# A helical minibinder against a tail fiber assembly protein

The target is a tail fiber assembly protein from Erwiniaceae, or possibly one domain of it. Its site consists of a loop with exposed backbone, flanked by strands.

Target sequence: MITEDEILLDGDGLAKASGILTVFNYAPATGLYTGSTQEYLAHGVGIPAYSTTHAPPDNIQGKVSIFQDGNWLQVADHRGETVYLKTTGEAITVTSPGEYPSGTTLMKPETQFDKWGGERWITDKAAQLQALTDEAQNKRICVLLRPRVLHSHGRRSCYWTLFVLAQT

Starting binder, 74 residues: MEEFKKWLRRELQIQADQKNEAQVMEDETLEMLDKYGINDEELKEEVRRFFKREKQKFQNTYMFLAKILEKAEQ

In silico complex, binder last:
Amino acid sequence: MITEDEILLDGDGLAKASGILTVFNYAPATGLYTGSTQEYLAHGVGIPAYSTTHAPPDNIQGKVSIFQDGNWLQVADHRGETVYLKTTGEAITVTSPGEYPSGTTLMKPETQFDKWGGERWITDKAAQLQALTDEAQNKRICVLLRPRVLHSHGRRSCYWTLFVLAQT
Amino acid sequence: MEEFKKWLRRELQIQADQKNEAQVMEDETLEMLDKYGINDEELKEEVRRFFKREKQKFQNTYMFLAKILEKAEQ
């Protein structure tokens, strides 16, 4: 830009003369670039907190700029994506820029009995069967899976869970 | 005189920093409203107006002190 008449900073980061200087702002908690502003600086005064004179790099699709240790870094922008805690299966929304939070996966657990197996969710089928068996026994519902079963009623021992397991 | 100018520059730095802090607080307040599902645009405008006044207060003080510093350097 050859039309901008901006002041210079000295070796200590202080304005060499009173005037306007463009600064690039960042969020203190994350370093996320928040935009540029033109700041009036009095002679001998430094730039405002949470700003730098170093412009961030050009935008790259799918990335954002983070100011860290005096430098801009381009990091992935996964904000708004849903991830799952490996320890609990709980869904969380990514709110910070950068890599996915540690201890999370993009894979959704299929059942409440899933445990993270290191590369995928693994269903504890014994626990799953036990819970289904317990529910069926509590309701005393007997479900017959032949074509004419749907008209039968009554609270009896249920073997529906056993049929499902026989198909696995 | 030199101590007075040093004090002025320190105060100017504080005012500039406080203006940016007010901007950060505005941003964080609006983000919290969104996070907790408070989508009242009238309330959000009240937040923006409040922090606009705070930023203007710091800027007015900055410019007043800057004028004093200019005179002290003459």

All structures and binding effects described here are computed predictions, not measurements.

The binder's first helix follows the target loop from His43 to Tyr50, while its second meets target Tyr40, Ala42 and His43. Each step mutates the parent, meaning the best design so far, and is compared with it.

## The first helix and the target loop

Step 1 combines p.Leu12Met, p.Asp17Asn and p.Glu70Met, and ranks far worse than the parent. Binder Leu12 normally rests against target Val45, Asp17 hydrogen-bonds to the backbone of target Ala49, and Glu70 has no stable partner. The mutant cannot be placed with confidence. Removing the aspartate's charge may weaken its backbone bond, but that effect is not isolated here.

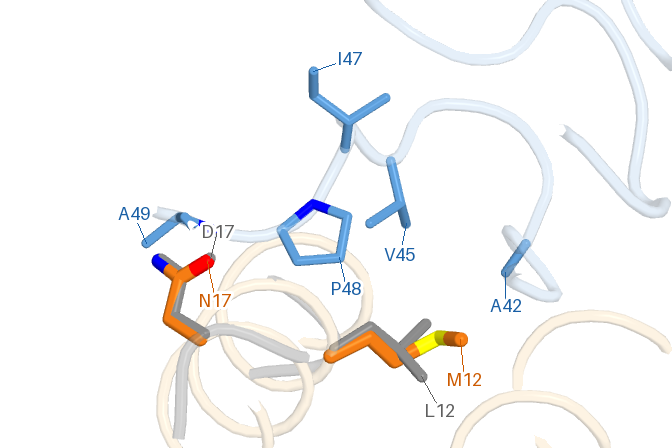
Mutations p.Asp17Asn and p.Leu12Met on the parent's pose, with old side chains gray, new ones orange, and target residues, including Val45 and Ala49, blue. Here and below, any dashes link polar atoms that lie close in one sampled model; a bond that most other predictions lack is treated as absent in the text.

In step 2, p.Ala16Gln, p.Asn20Arg and p.Thr29Leu together rank much lower. Binder Ala16 and Asn20 both lie against target Pro48 in the parent, with Asn20 also bonding to the Ala49 backbone, while binder Thr29 makes no lasting contact. All three side chains grow, but without a reliable pose the loss cannot be assigned to any one.

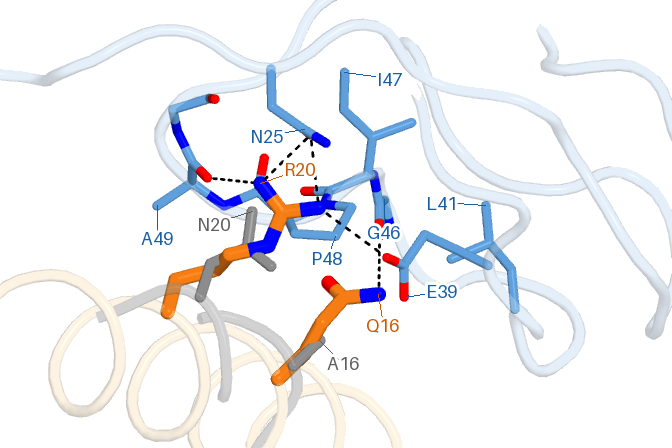
Mutations p.Asn20Arg and p.Ala16Gln beside target Pro48, Ala49 and Tyr50.

Step 3 brings p.Glu21Ser, p.Val24Ala and p.Glu73Val, and the design ranks far lower. In the parent, Glu21 hydrogen-bonds to target Tyr50, Val24 sits against target Pro28 and Tyr50, and Glu73 bonds to target His43. No clear binding mode survives, perhaps because the shorter side chains loosen both ends of the interface at once.

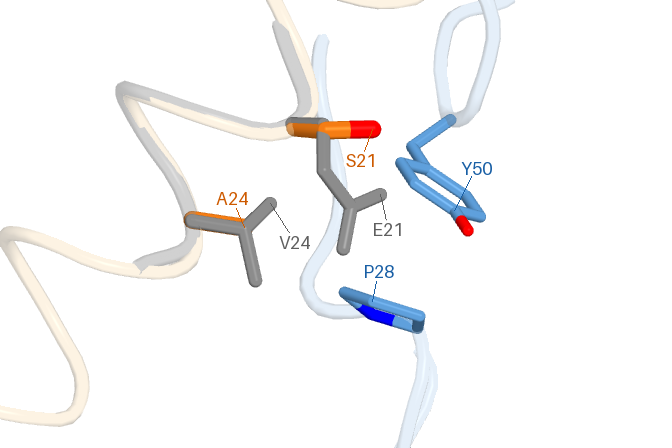
Mutations p.Val24Ala and p.Glu21Ser on the parent's pose, near target Pro28 and Tyr50.

## Both helices around target Tyr40 and His43

With p.Arg9Leu, p.Ala16Met and p.Tyr62Val, step 4 ranks much worse. Binder Arg9 normally hydrogen-bonds to both backbone and side chain of target His43 and lies along Gly44 and Val45. Binder Tyr62 bonds to the backbone of target Tyr40 and Ala42. Leucine and valine side chains cannot supply such bonds, which could explain the uncertain pose, as could methionine crowding target Pro48.

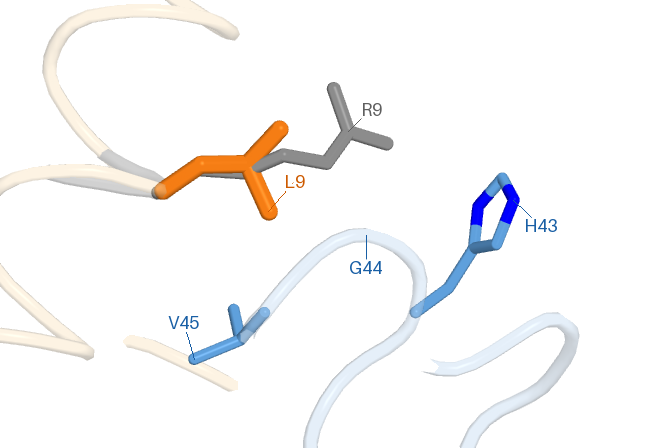
Mutation p.Arg9Leu on the parent's pose, with target His43, Gly44 and Val45.

Step 5, carrying p.Arg9Leu, p.Asn20Ala and p.Tyr62Trp, also ranks far worse. Each replaced residue hydrogen-bonds to target backbone in the parent. Tryptophan keeps an aromatic ring but lacks the tyrosine hydroxyl, and the other replacements are nonpolar. The complex is poorly defined, plausibly through the combined loss of polar anchors.

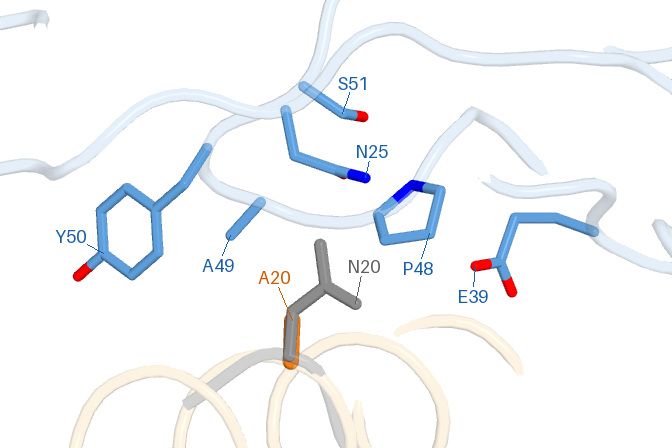
Mutation p.Asn20Ala on the parent's pose, near target Pro48, Ala49 and Tyr50.

## The margins of the interface

The single mutation p.Thr29Val ranks worse in step 6. It exchanges a hydroxyl for a methyl on the binder's first helix. Neither residue engages the target consistently, so the contacts do not explain the drop.

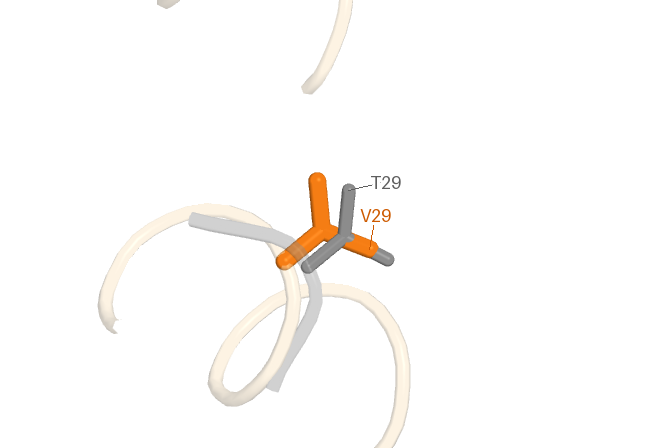
Mutation p.Thr29Val, with no target residue near enough to draw.

Step 7 makes p.Ala66Asp alone and ranks far lower. Binder Ala66, on the second helix, only grazes target Tyr40 and Ala42, yet the mutant has no dependable pose. A likely reading is that a carboxylate here would have to shed water without finding a compensating partner.

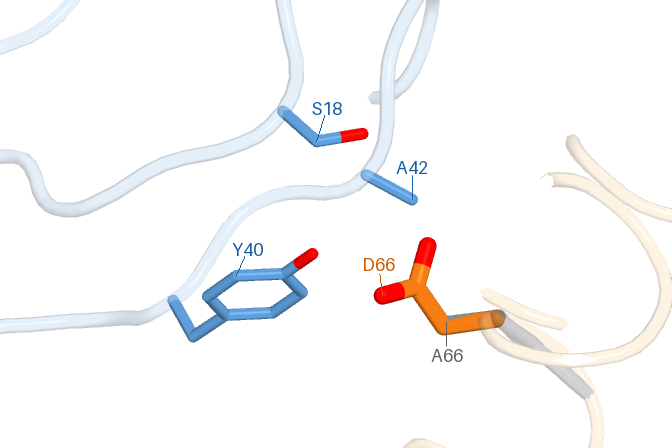
Mutation p.Ala66Asp on the parent's pose, beside target Ser18, Tyr40 and Ala42.

Step 8 combines p.Val24Ile, p.Lys35Gln and p.Gln59Phe, and ranks better, so all three pass into the new parent. Binder Ile24 meets target Pro28 and Tyr50 as valine did, while positions 35 and 59 show no persistent contact before or after. Binder Glu21 loses its hydrogen bond to target Tyr50. Isoleucine's extra carbon may cover the target's rings more fully, although its contribution cannot be separated from the others.

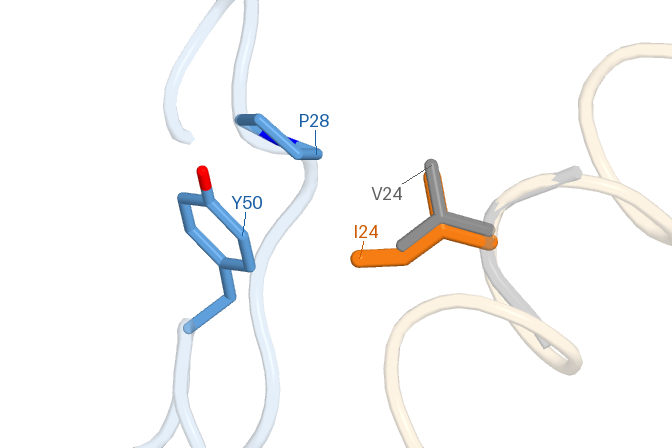
Mutation p.Val24Ile against target Pro28 and Tyr50.

## The backbone near target Tyr40 and Pro48

In step 9, p.Ala16Leu, p.Tyr62Ile and p.Glu70Gly rank much worse than this new parent. Leucine adds bulk where binder Ala16 meets target Pro48, isoleucine cannot reproduce the backbone bonds of binder Tyr62, and glycine tends to destabilize a helix. Any of these could account for the failure to settle on the target.

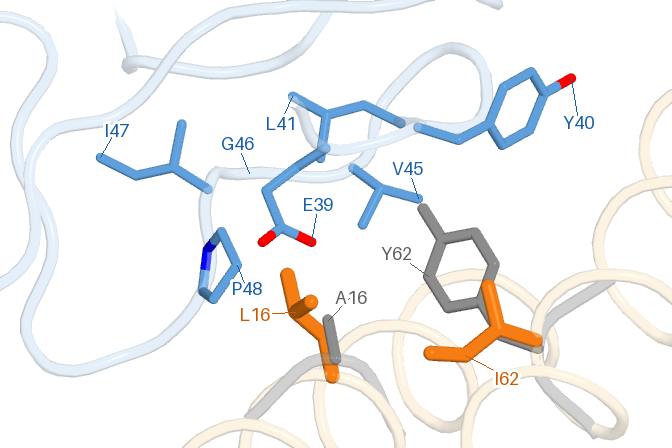
Mutations p.Tyr62Ile and p.Ala16Leu on the parent's pose, near target Tyr40 and Pro48.

Step 10 is p.Tyr62Leu by itself, and it ranks far lower. Leucine remains hydrophobic but has neither the ring that leans on target Tyr40 nor the hydroxyl to reach the backbone of Tyr40 and Ala42. The pose becomes unreliable, suggesting that hydrophobicity alone is insufficient here.

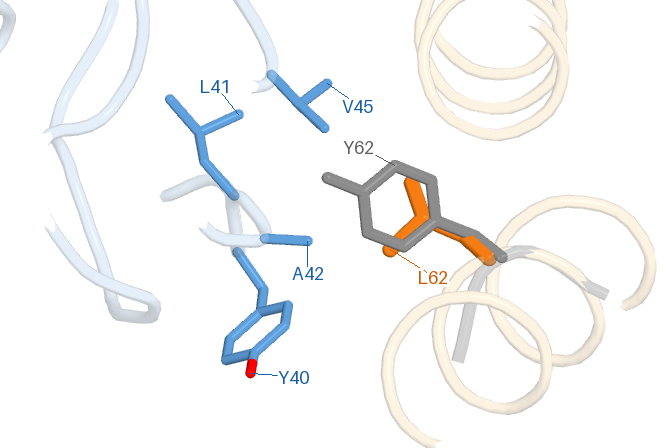
Mutation p.Tyr62Leu on the parent's pose, with target Tyr40, Leu41 and Ala42.

Step 11 is p.Asn20Arg by itself, which ranks higher and is carried forward. Arginine keeps asparagine's contact with target Pro48 and its bond to the Ala49 backbone. It also lies against target Asn25 and Tyr50 and hydrogen-bonds to the backbone of Tyr26 and Tyr50, while binder Ala16 loses contact with Pro48. The gain probably comes from reach, since the long side chain can present its guanidinium to carbonyls in both loop and strand. This points to the accompanying mutations as the trouble in step 2, though the parent there was different.

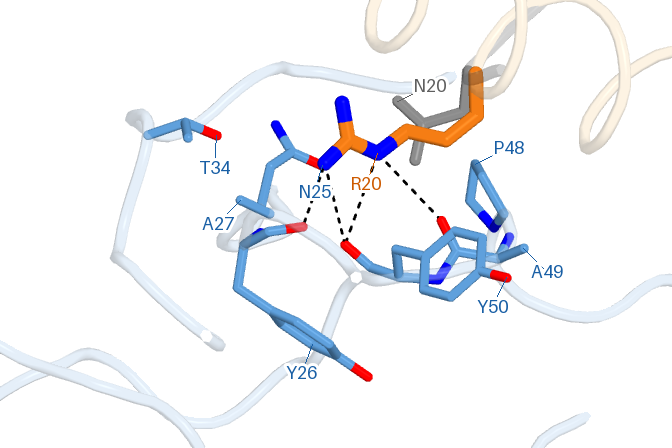
Mutation p.Asn20Arg among target Asn25, Tyr26, Pro48, Ala49 and Tyr50.

## The middle of the loop, around target Val45

Step 12 introduces p.Gln13Met, p.Ile24Phe and p.Ala66Ile, and ranks far worse. Binder Gln13 normally lies over target Val45 and Gly46 and hydrogen-bonds to the backbone of Gly46 and Ile47. Methionine removes that amide, while the other mutations add bulk near target Tyr50 and Tyr40. With no trustworthy pose, lost bonds and crowding both remain possible causes.

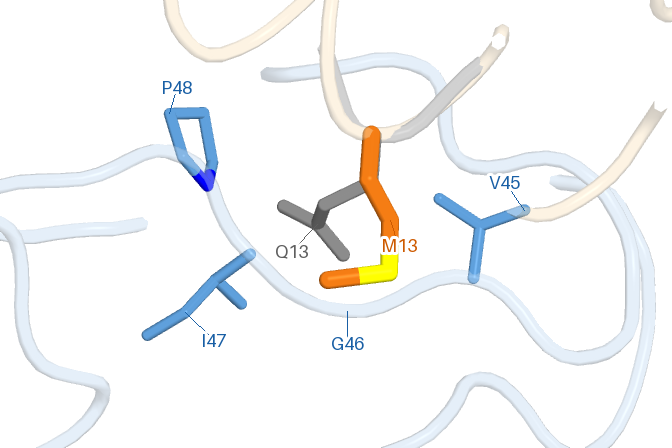
Mutation p.Gln13Met on the parent's pose, over target Val45, Gly46 and Ile47.

On its own, p.Gln13Phe ranks much lower in step 13. Glutamine can both donate and accept hydrogen bonds, which suits the exposed backbone at target Gly46 and Ile47. A phenyl ring offers no equivalent and needs more room, a plausible reason why the mutant cannot be positioned reliably.

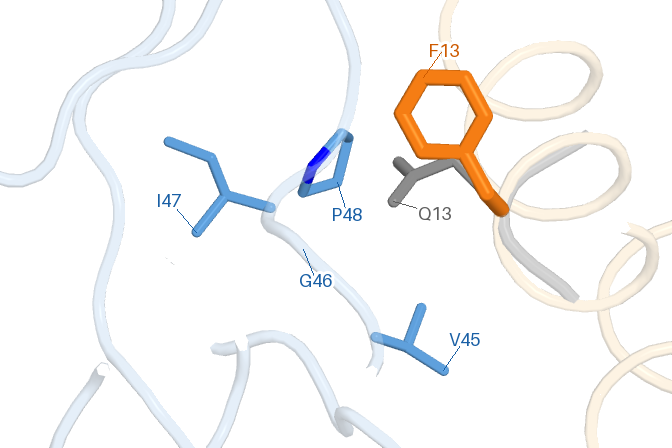
Mutation p.Gln13Phe on the parent's pose, beside target Val45 through Pro48.

For step 14, p.Leu12Arg, p.Lys19Glu and p.Glu21Asp give a design that ranks far worse. A charge replaces the leucine against target Val45, and the salt bridge from binder Lys19 to target Glu39 gives way to potential repulsion. Binder Glu21 only brushes target Tyr50 in this parent. The first two changes look more damaging, but the pose is uncertain and neither is tested alone.

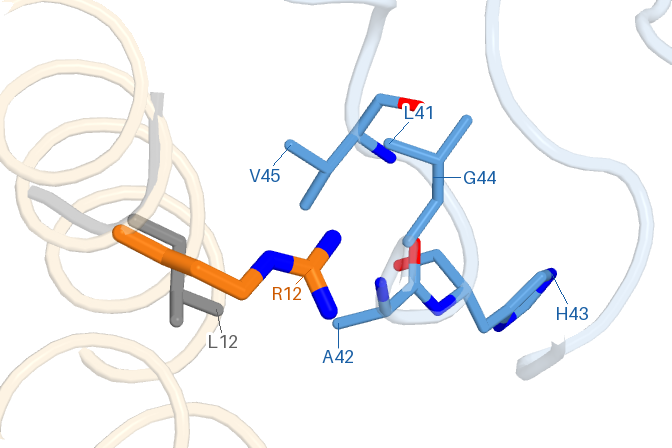
Mutation p.Leu12Arg on the parent's pose, near target Leu41 through Val45.

## The flanks at target Tyr40, His43 and Ala49

Step 15, p.Met63Leu, ranks about level with the parent, which keeps its methionine. Both side chains rest against target Tyr40 from the second helix. This nonpolar contact seems to tolerate a modest change of shape.

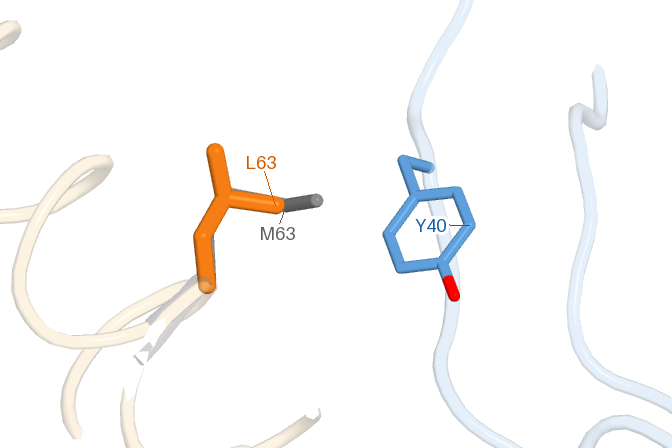
Mutation p.Met63Leu next to target Tyr40.

Together, p.Arg9Trp, p.Gln13Arg and p.Glu73Asn rank much worse in step 16. They replace the binder residues that hydrogen-bond to target His43, along with the amide that engages target Gly46 and Ile47. No convincing complex emerges. All the replacements can form hydrogen bonds, so length and geometry may be what is missing, though individual effects are unresolved.

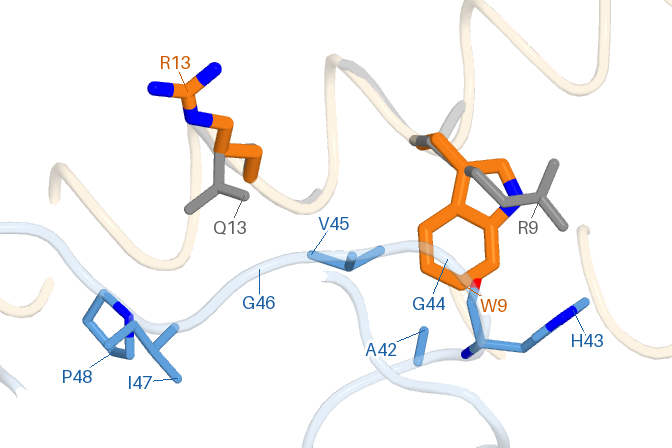
Mutations p.Gln13Arg and p.Arg9Trp on the parent's pose, along target Ala42 through Pro48.

Step 17 makes p.Asp17Glu and ranks far lower. Binder Asp17 touches target Ala49 and bonds to its backbone, whereas glutamate holds no stable contact. Binder Gln13, one helical turn away, also loses its packing against target Val45 and Gly46 and its bond to the Gly46 backbone. The charge is unchanged, so the extra methylene appears to misplace the carboxylate and disturb how the helix sits.

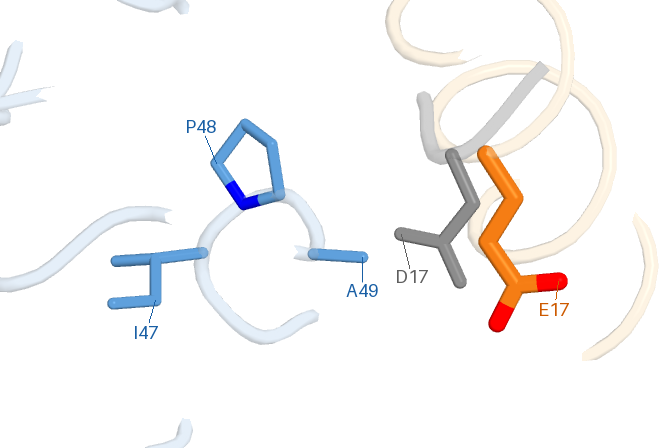
Mutation p.Asp17Glu beside target Ile47, Pro48 and Ala49.

## The whole interface

The best design is the one from step 11, carrying p.Asn20Arg, p.Val24Ile, p.Lys35Gln and p.Gln59Phe. It ranks far better than the start, and its interface is predicted with confidence. In this model binder Gln35 also touches target Thr95, a contact that was not established when the mutation entered.

Final binder: MEEFKKWLRRELQIQADQKREAQIMEDETLEMLDQYGINDEELKEEVRRFFKREKQKFFNTYMFLAKILEKAEQ

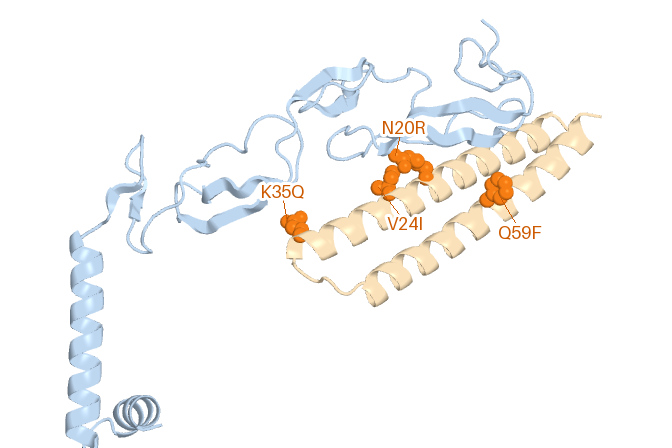
The final complex, with the target pale blue, the binder pale orange, and side chains that differ from the start as orange spheres.

The predictions favor a binder that meets this target's exposed backbone with polar side chains of suitable length. Single mutations give the clearest support to the amide of Gln13, the short carboxylate of Asp17, the long reach of Arg20 and the hydroxyl-bearing ring of Tyr62. Binder Arg9 and Glu73 at target His43, and Lys19 opposite target Glu39, complete the polar network, although these are only ever mutated in combination.

Around that network, the models favor medium-sized nonpolar residues: Leu12 against target Val45, Ile24 against target Pro28 and Tyr50, and methionine or leucine at position 63 against target Tyr40. They disfavor hydrophobic replacements for the backbone-binding residues, a longer acid at binder position 17 and aspartate at 66. Keeping binder Ala16 small also looks prudent, though every design that enlarges it carries other mutations too.